# Nanobody mutations against a single-stranded DNA-binding protein

The target is single-stranded DNA-binding protein from Neisseriaceae.

Target sequence: MSVQLSVRGNLGAEFNLRPVASPKNDEASIVLNFSVASPNFKRNAEGKSEVVSTEWISCEYWNRDAAHLHKILQVGMPVFVTGEERYETYTNRDGIEVRVRKLRVQDVFIVPTERVEAIKLRPKREQSQDNNHVEDADDDIPM

Starting nanobody, numbered sequentially along its chain: EVQLVESGGGLVQAGGSLRLSCVASGITLDDRLLAWYRQPPGNERDWVATIYDDKLWYADSVKGRFTVSRDNAKNTLYLQMNSLEPEDTATYYCWDNEDNIWGQGTLVTVSS

Co-folded model of the target and the binder:
């Protein structure tokens, strides 16, 4: 059983694609790396909310539509991200072992604020050729 | 109908060069993430190179020898392969990430 996380925040500047070196059939061949900045708030003396700290969550999105998300997402967009918590360990330049929290993303939800000016959907892809519905023009030749 | 068609494969001596082409129909390659893969005889398909916008990525085994490029006017993806080695012998495929479309492949054979 893994730890599941839900993170609401804004897409950070770490926002890039990398290819998977040896993808298998039907598996993602591209990974989208991004970070989510999740601010913590409290009310100030005037009753207004103010940011007191920001949690940074490093995310990896392994699904095949990663490149599509990279095309439509922008740094700073408000998002809600869910997935499985993972830890990776590496040795830094000082020889110290560092553990980095990663979120293996299951879902990315875009929050359409007023900054979203428009949403354009791609037309449905026509799978079948409609040649069966196109009559032969030679049938119209007068005799 | 969406198709990717590779060409330019063949027999070449070690140290030689080939340029592979992948012509698309039914889609526009502009702004797409595109890749080259290769399948050596009797082995699994290996990633070779990827292009997305101005970003280029290469497998370590081909860095400095292979160059991927795209000509949007011709709707064509290219792989320039230089300093070919016998280990580069494989069927080379182009791949469109957005629609998960593979070409039928073009065979490259590098002889000693």
């Amino acid at each position: 059983m893994s730890v599941q996380l839900s993170v609401r925040g804004n897409l950070g500047a770490e926002f890039n694609l990398r290819p998977v070196a040896s993808p298998k059939n039907d598996e993602a061949s591209i990974v989208l790396n991004f970070s989510v900045a999740s601010p913590n708030f409290k009310r100030n003396a005037e009753g207004k909310s103010e940011v007191v700290s920001t949690e940074w969550i490093s995310c990896e999105y392994w699904n095949r539509d990663a490149a599509h998300l990279h095309k439509i997402l922008q740094v700073g967009m408000p998002v809600f991200v869910t997935g499985e918590e993972r830890y990776e360990t590496y040795t830094n330049r000082d020889g110290i072992e560092v553990r980095v929290r990663k979120l293996r993303v299951q879902d990315v939800f875009i929050v359409p604020t007023e900054r979203v000016e428009a949403i354009k959907l791609r037309p449905k892809r026509e799978q079948s050729q409609d040649n069966n519905h196109v009559e032969d023009a030679d049938d119209d030749i007068p005799m | 109908e969406v198709q990717l068609v590779e060409s330019g494969g063949g027999l070449v001596q070690a140290g030689g060069s080939l340029r592979l082409s992948c012509v698309a129909s039914g889609i526009t390659l502009d702004d797409r993430l595109l890749a080259w893969y290769r399948q050596p005889p009797g082995n699994e398909r290996d990633w070779v190179a990827t292009i997305y916008d101005d970003k280029l990525w290469y497998a370590d085994s081909v860095k400095g020898r292979f160059t991927v490029s795209r000509d949007n006017a011709k709707n064509t993806l290219y792989l320039q392969m230089n300093s070919l080695e016998p280990e580069d012998t494989a069927t080379y495929y182009c791949w469109d990430n957005e629609d998960n479309i593979w070409g039928q492949g073009t065979l490259v054979t590098v002889s000693s």

All structures and outcomes here are computed predictions, unconfirmed by measurement.

## Round 1

Problem: What do the binder mutations Y52Q, E98K and N100Y do together?

Solution: Predicted affinity falls, and no reliable pose emerges. Originally, binder Y52 rests on target L17 and hydrogen-bonds to target H70, while binder N100 lies against target R64. Binder E98 forms salt bridges with target K71 and R122, which would probably repel a lysine. The starting design remains the baseline.

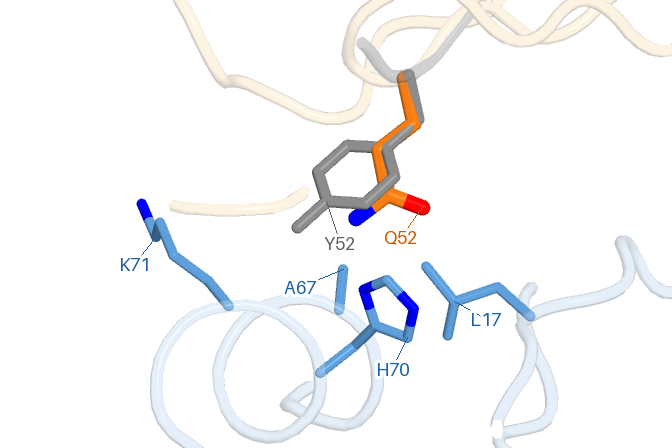
Y52Q overlaid on the baseline pose, with the old side chain gray, the new one orange, and target L17 and H70 blue. Only one of the repeated predictions is pictured each time, with dashes for its possible hydrogen bonds; some don't hold up in repeat predictions, and the text doesn't count them.

## Round 2

Problem: How does the binder fare with Y52G, N97V and D99E?

Solution: It is predicted to bind more weakly, in an uncertain orientation. Glycine removes the ring that meets target L17, a plausible cost. Binder N97 and D99 start with only faint contacts, though their replacements may also contribute.

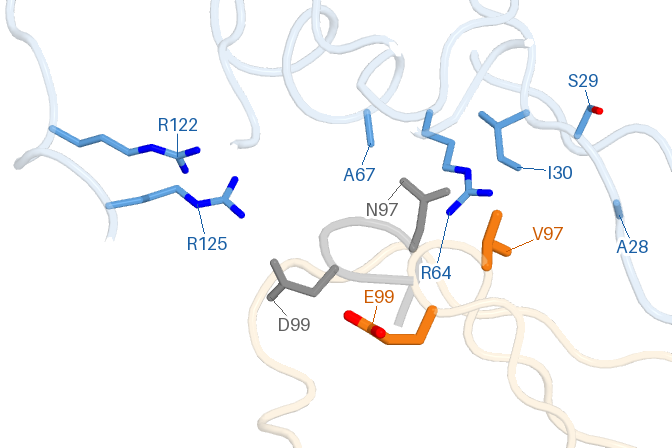
N97V and D99E near target S29, R64 and A67.

## Round 3

Problem: What if Y52D accompanies D99E?

Solution: Predicted affinity is about unchanged, so the baseline stays. The pose shifts, and binder D52 and D53 both form salt bridges with target K71, perhaps offsetting the lost tyrosine contacts. Binder E99 finds no lasting partner.

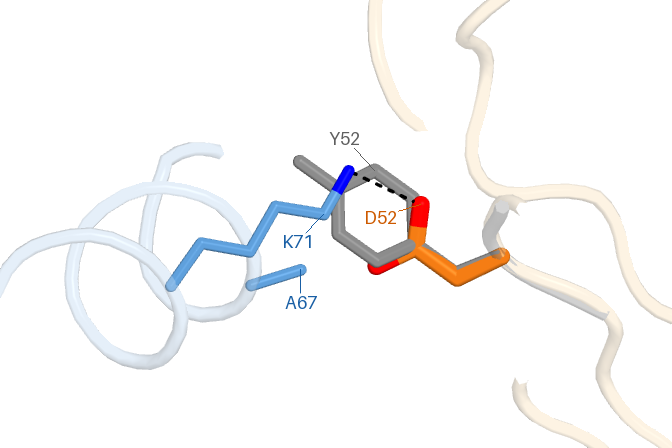
Y52D near target A67 and K71, with the old binder overlaid on the new pose.

## Round 4

Problem: What does N97W do alone?

Solution: Predicted affinity decreases. Binder N97 only grazes target S29, R64 and A67. Tryptophan may be too bulky for that spot, though there is no dependable pose to show it.

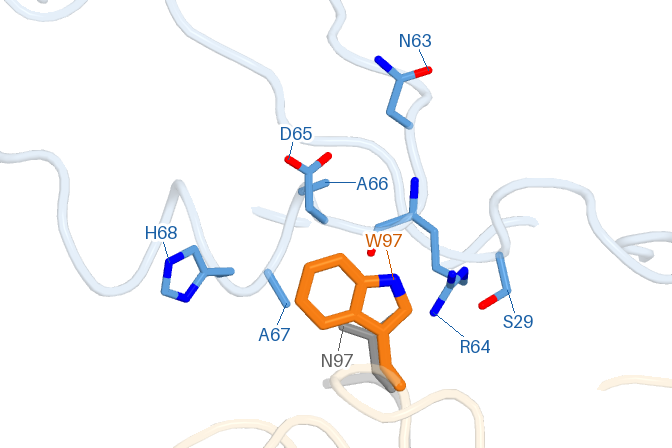
N97W overlaid on the baseline pose, near target S29, R64 and A67.

## Round 5

Problem: What follows from N97Y, E98W and D99Y in the binder's CDR3 loop?

Solution: Weaker binding is predicted, with the placement unresolved. The aromatic side chains add bulk and remove the negative charge that pairs with target K71 and R122; either could matter.

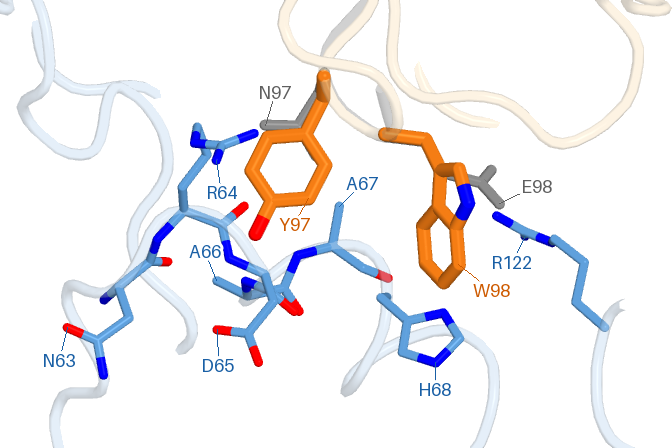
N97Y and E98W overlaid on the baseline pose, near target R64, H68 and R122.

## Round 6

Problem: How do Y52H and N97L compare with the baseline?

Solution: Predicted affinity falls, and the new contacts are uncertain. Histidine may not reach target L17 and H70 as tyrosine does, and leucine lacks asparagine's polar amide.

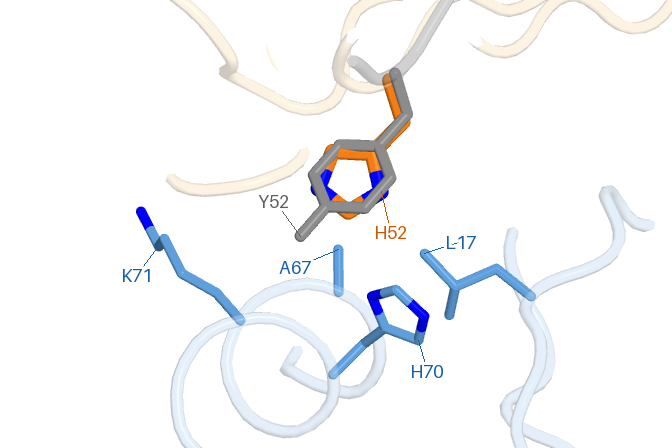
Y52H overlaid on the baseline pose, near target L17 and H70.

## Round 7

Problem: What comes of R32D, E98D and D99N?

Solution: Predicted affinity rises, and all three enter the baseline. Binder D32 has no stable contact, but removing arginine probably relieves repulsion from target R125. Binder D98 gives up the glutamate's salt bridges and merely brushes target R64, as binder N99 does target R125. Elsewhere, hydrogen bonds form from binder Y37 to the target V20 backbone and from binder N97 to target S29. No single mutation can be credited.

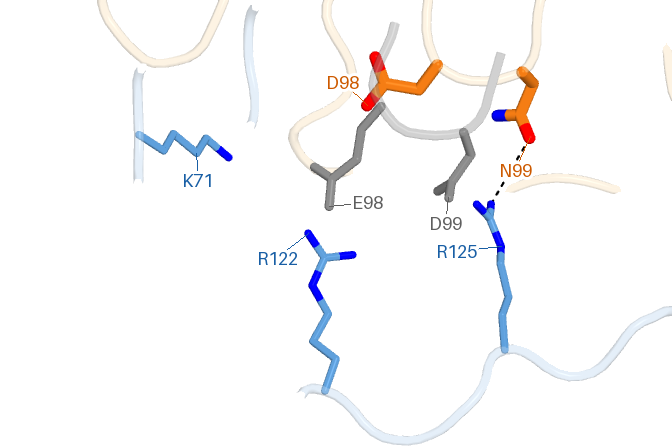
E98D and D99N near target K71, R122 and R125.

## Round 8

Problem: How does this baseline respond to Y52E and N100H?

Solution: Its predicted affinity falls sharply, leaving no trustworthy pose. Binder Y52 now lies against target L17, A67 and K71, packing that glutamate may not reproduce. Histidine could also disturb binder N100's hydrogen bond to the target N25 backbone.

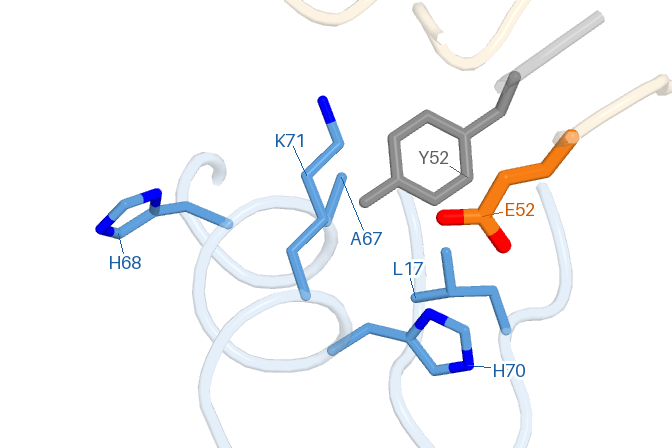
Y52E near target L17, A67 and K71.

## Round 9

Problem: What is the effect of K55L with D98I?

Solution: Predicted affinity decreases greatly, and the binder cannot be placed reliably. Binder K55 and D98 only skim target H70 and R64, respectively, so their contacts do not explain the loss.

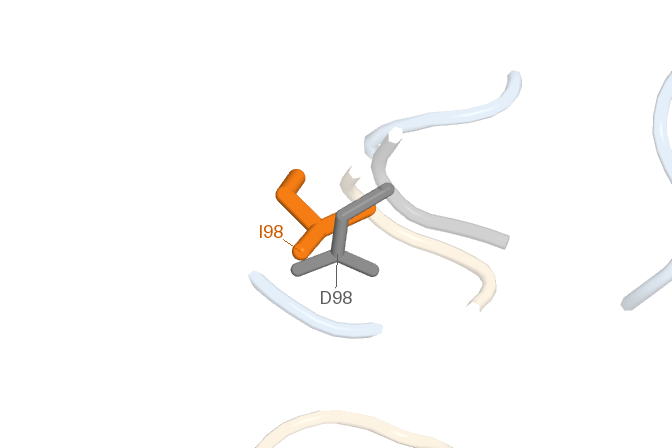
D98I, with no target residue near enough to draw.

## Round 10

Problem: What happens with L33Y, D53E and N100D?

Solution: Much weaker binding is predicted, with no clear pose. Tyrosine may crowd target I30 and A67, where binder L33 sits. Aspartate cannot donate a side-chain hydrogen bond to the target N25 backbone as asparagine can. Binder D53 has no consistent contact to lose.

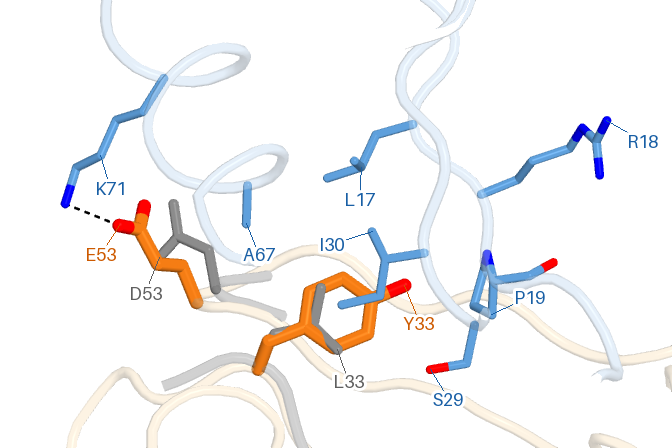
L33Y and D53E near target I30, A67 and K71.

## Round 11

Problem: Where do N97A, D98E and N99V lead?

Solution: Predicted affinity drops steeply, and the pose is undetermined. Binder N97 hydrogen-bonds to target S29 and the target R64 backbone, which alanine's side chain cannot do. That seems the likeliest cost, since binder D98 and N99 make only glancing contacts.

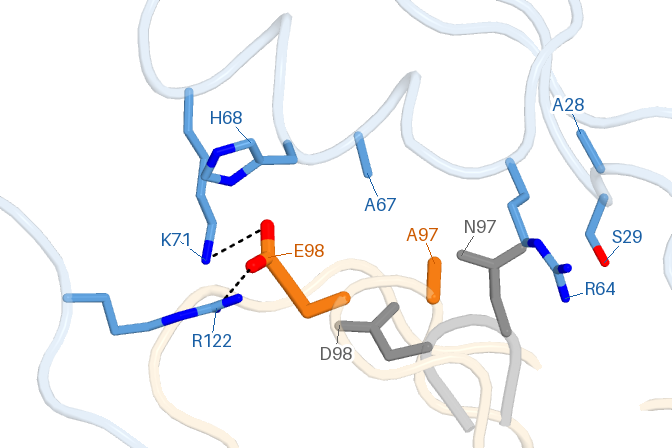
N97A and D98E near target S29, R64 and H68.

## Round 12

Problem: What do Y52F and N99Q change?

Solution: The binder is predicted to bind more tightly, and both are carried forward. Binder F52 lacks the hydroxyl that bonded to the target A67 backbone, but its ring settles against target A67, H68 and K71. The longer binder Q99 leans on target R125. Binder D31 gains a salt bridge with target R122, and binder D98 a hydrogen bond to target H68. Together these apparently outweigh binder W102's lost contact with target P23.

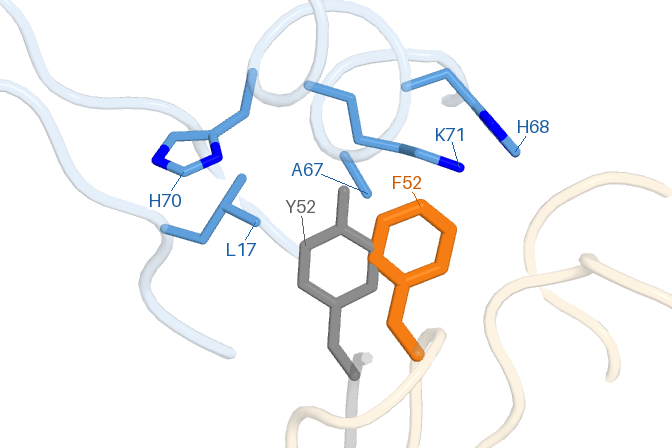
Y52F near target A67, H68 and K71.

## Round 13

Problem: How does W95H fare by itself?

Solution: Predicted affinity increases, and the mutation joins the baseline. Tryptophan rests against target A28 and S29, whereas histidine hydrogen-bonds to that serine, suggesting that a smaller, polar ring suits the site. Hydrogen bonds also appear from binder R45 to target S22 and N25, and from binder N100 to the target N25 backbone.

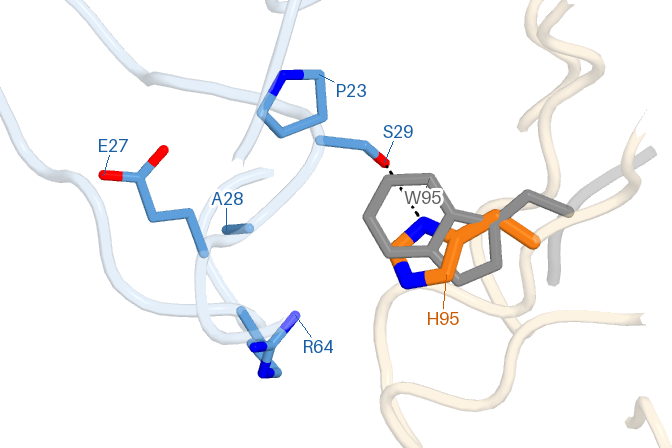
W95H near target A28 and S29.

## Round 14

Problem: What results from T28P, N97L and D98S?

Solution: Predicted affinity falls heavily, with no credible pose. All three original residues make hydrogen bonds: binder T28 through its backbone to target R125, binder N97 to target S29 and R64, and binder D98 to target H68. Proline lacks a backbone NH, leucine is nonpolar and serine is shorter, so each could break a link.

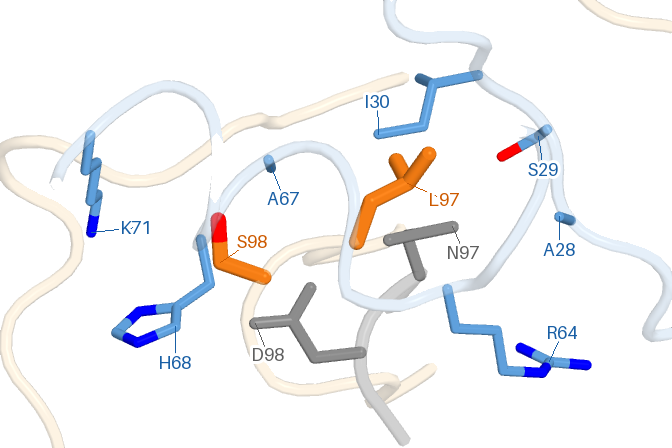
N97L and D98S near target S29, R64 and H68.

## Round 15

Problem: What about F52L with N100I?

Solution: The pair is predicted to bind more weakly. Binder L52 only brushes target L17 and A67, while binder I100 trades hydrogen bonds for packing against target D26, E27, A28 and R64. Despite some new contacts elsewhere, binder T28, D31 and D32 lose their links to target R122 and R125.

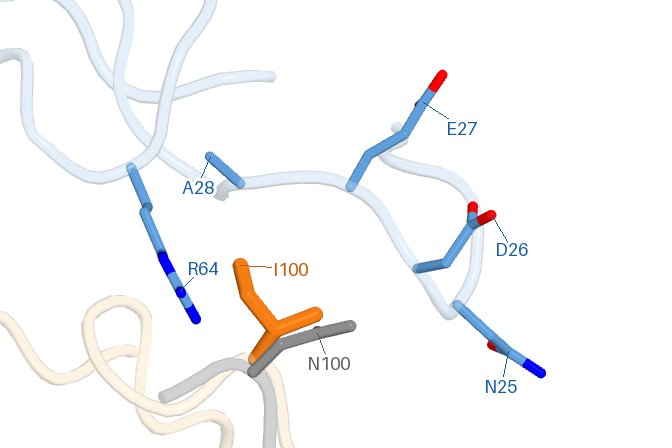
N100I near target N25, D26, E27, A28 and R64.

## Round 16

Problem: How do D32K and D98E affect the baseline?

Solution: Predicted affinity decreases sharply. By now binder D32 forms a salt bridge with target R125; lysine loses it and is probably repelled. Binder E98 drops the hydrogen bond to target H68, and binder T28 and Q99 also lose their hold on target R125.

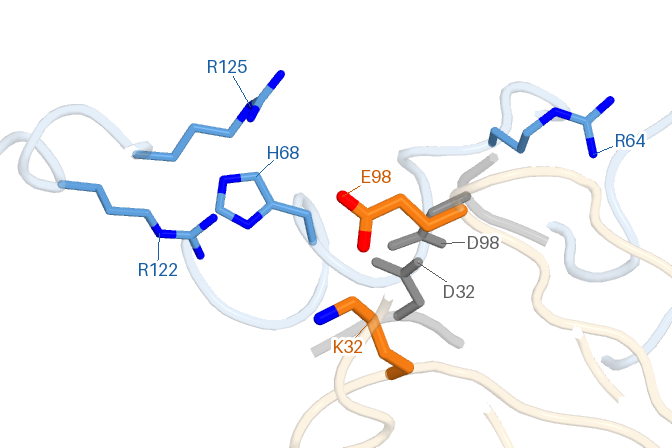
D98E and D32K near target R64, H68 and R125.

## Round 17

Problem: What do L33F and W57Y yield?

Solution: The variant is predicted to bind far more weakly. Binder F33 still meets target I30 and adds target A67, but binder Y57 scarcely reaches target L17 and P19, which tryptophan covers. Binder Q99 and N100 also lose contacts. The smaller ring at 57, extra bulk at 33 or both may be responsible.

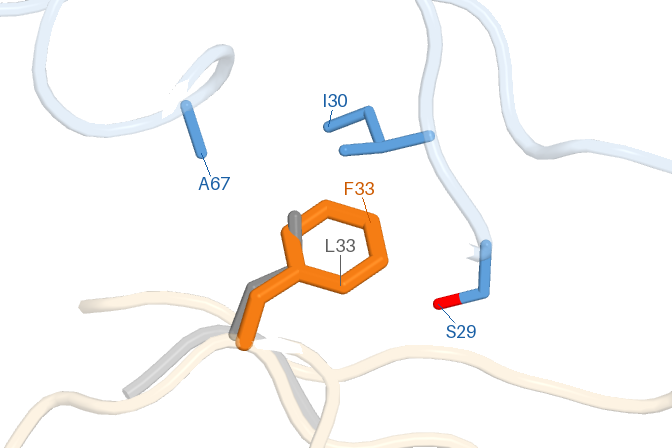
L33F near target S29, I30 and A67.

## What the predictions favor

The best design carries R32D, Y52F, W95H, E98D and D99Q, and its predicted affinity is far above the starting design's.

Final sequence: EVQLVESGGGLVQAGGSLRLSCVASGITLDDDLLAWYRQPPGNERDWVATIFDDKLWYADSVKGRFTVSRDNAKNTLYLQMNSLEPEDTATYYCHDNDQNIWGQGTLVTVSS

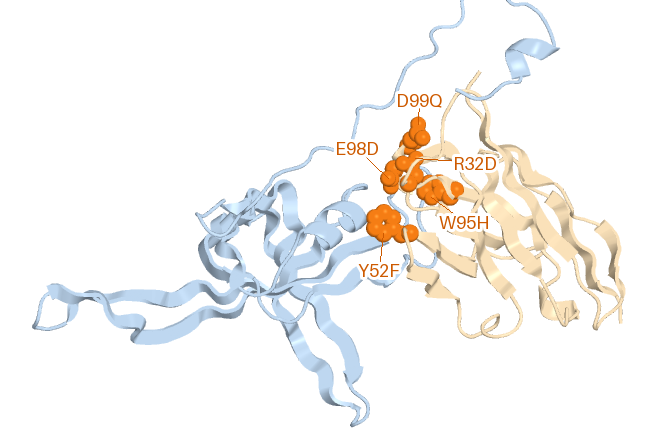
The final complex, with the target pale blue, the binder pale orange and mutated side chains as orange spheres.

The predictions favor acidic binder residues facing the target's positive charges: D31, D32 and D53 pair with target R122, R125 and K71, respectively. They also favor broad rings for packing, with binder F52 against target A67, H68 and K71, and binder Y37, W47, W57 and W102 along the target stretch from L17 to P23. Binder L33 supplies a smaller hydrophobic contact with target I30.

In CDR3 the preference is polar. Binder H95 and N97 hydrogen-bond to target S29, binder D98 to target H68, and binder N100 to target N25 and R64, while binder Q99 lies along target R125.

On the binder, the predictions discourage positive charge at 32, aromatic residues at 33, a smaller ring at 57 and replacing N97 or N100. Only W95H and N97W are tested alone, so the other preferences are inferred from contacts and combined mutations.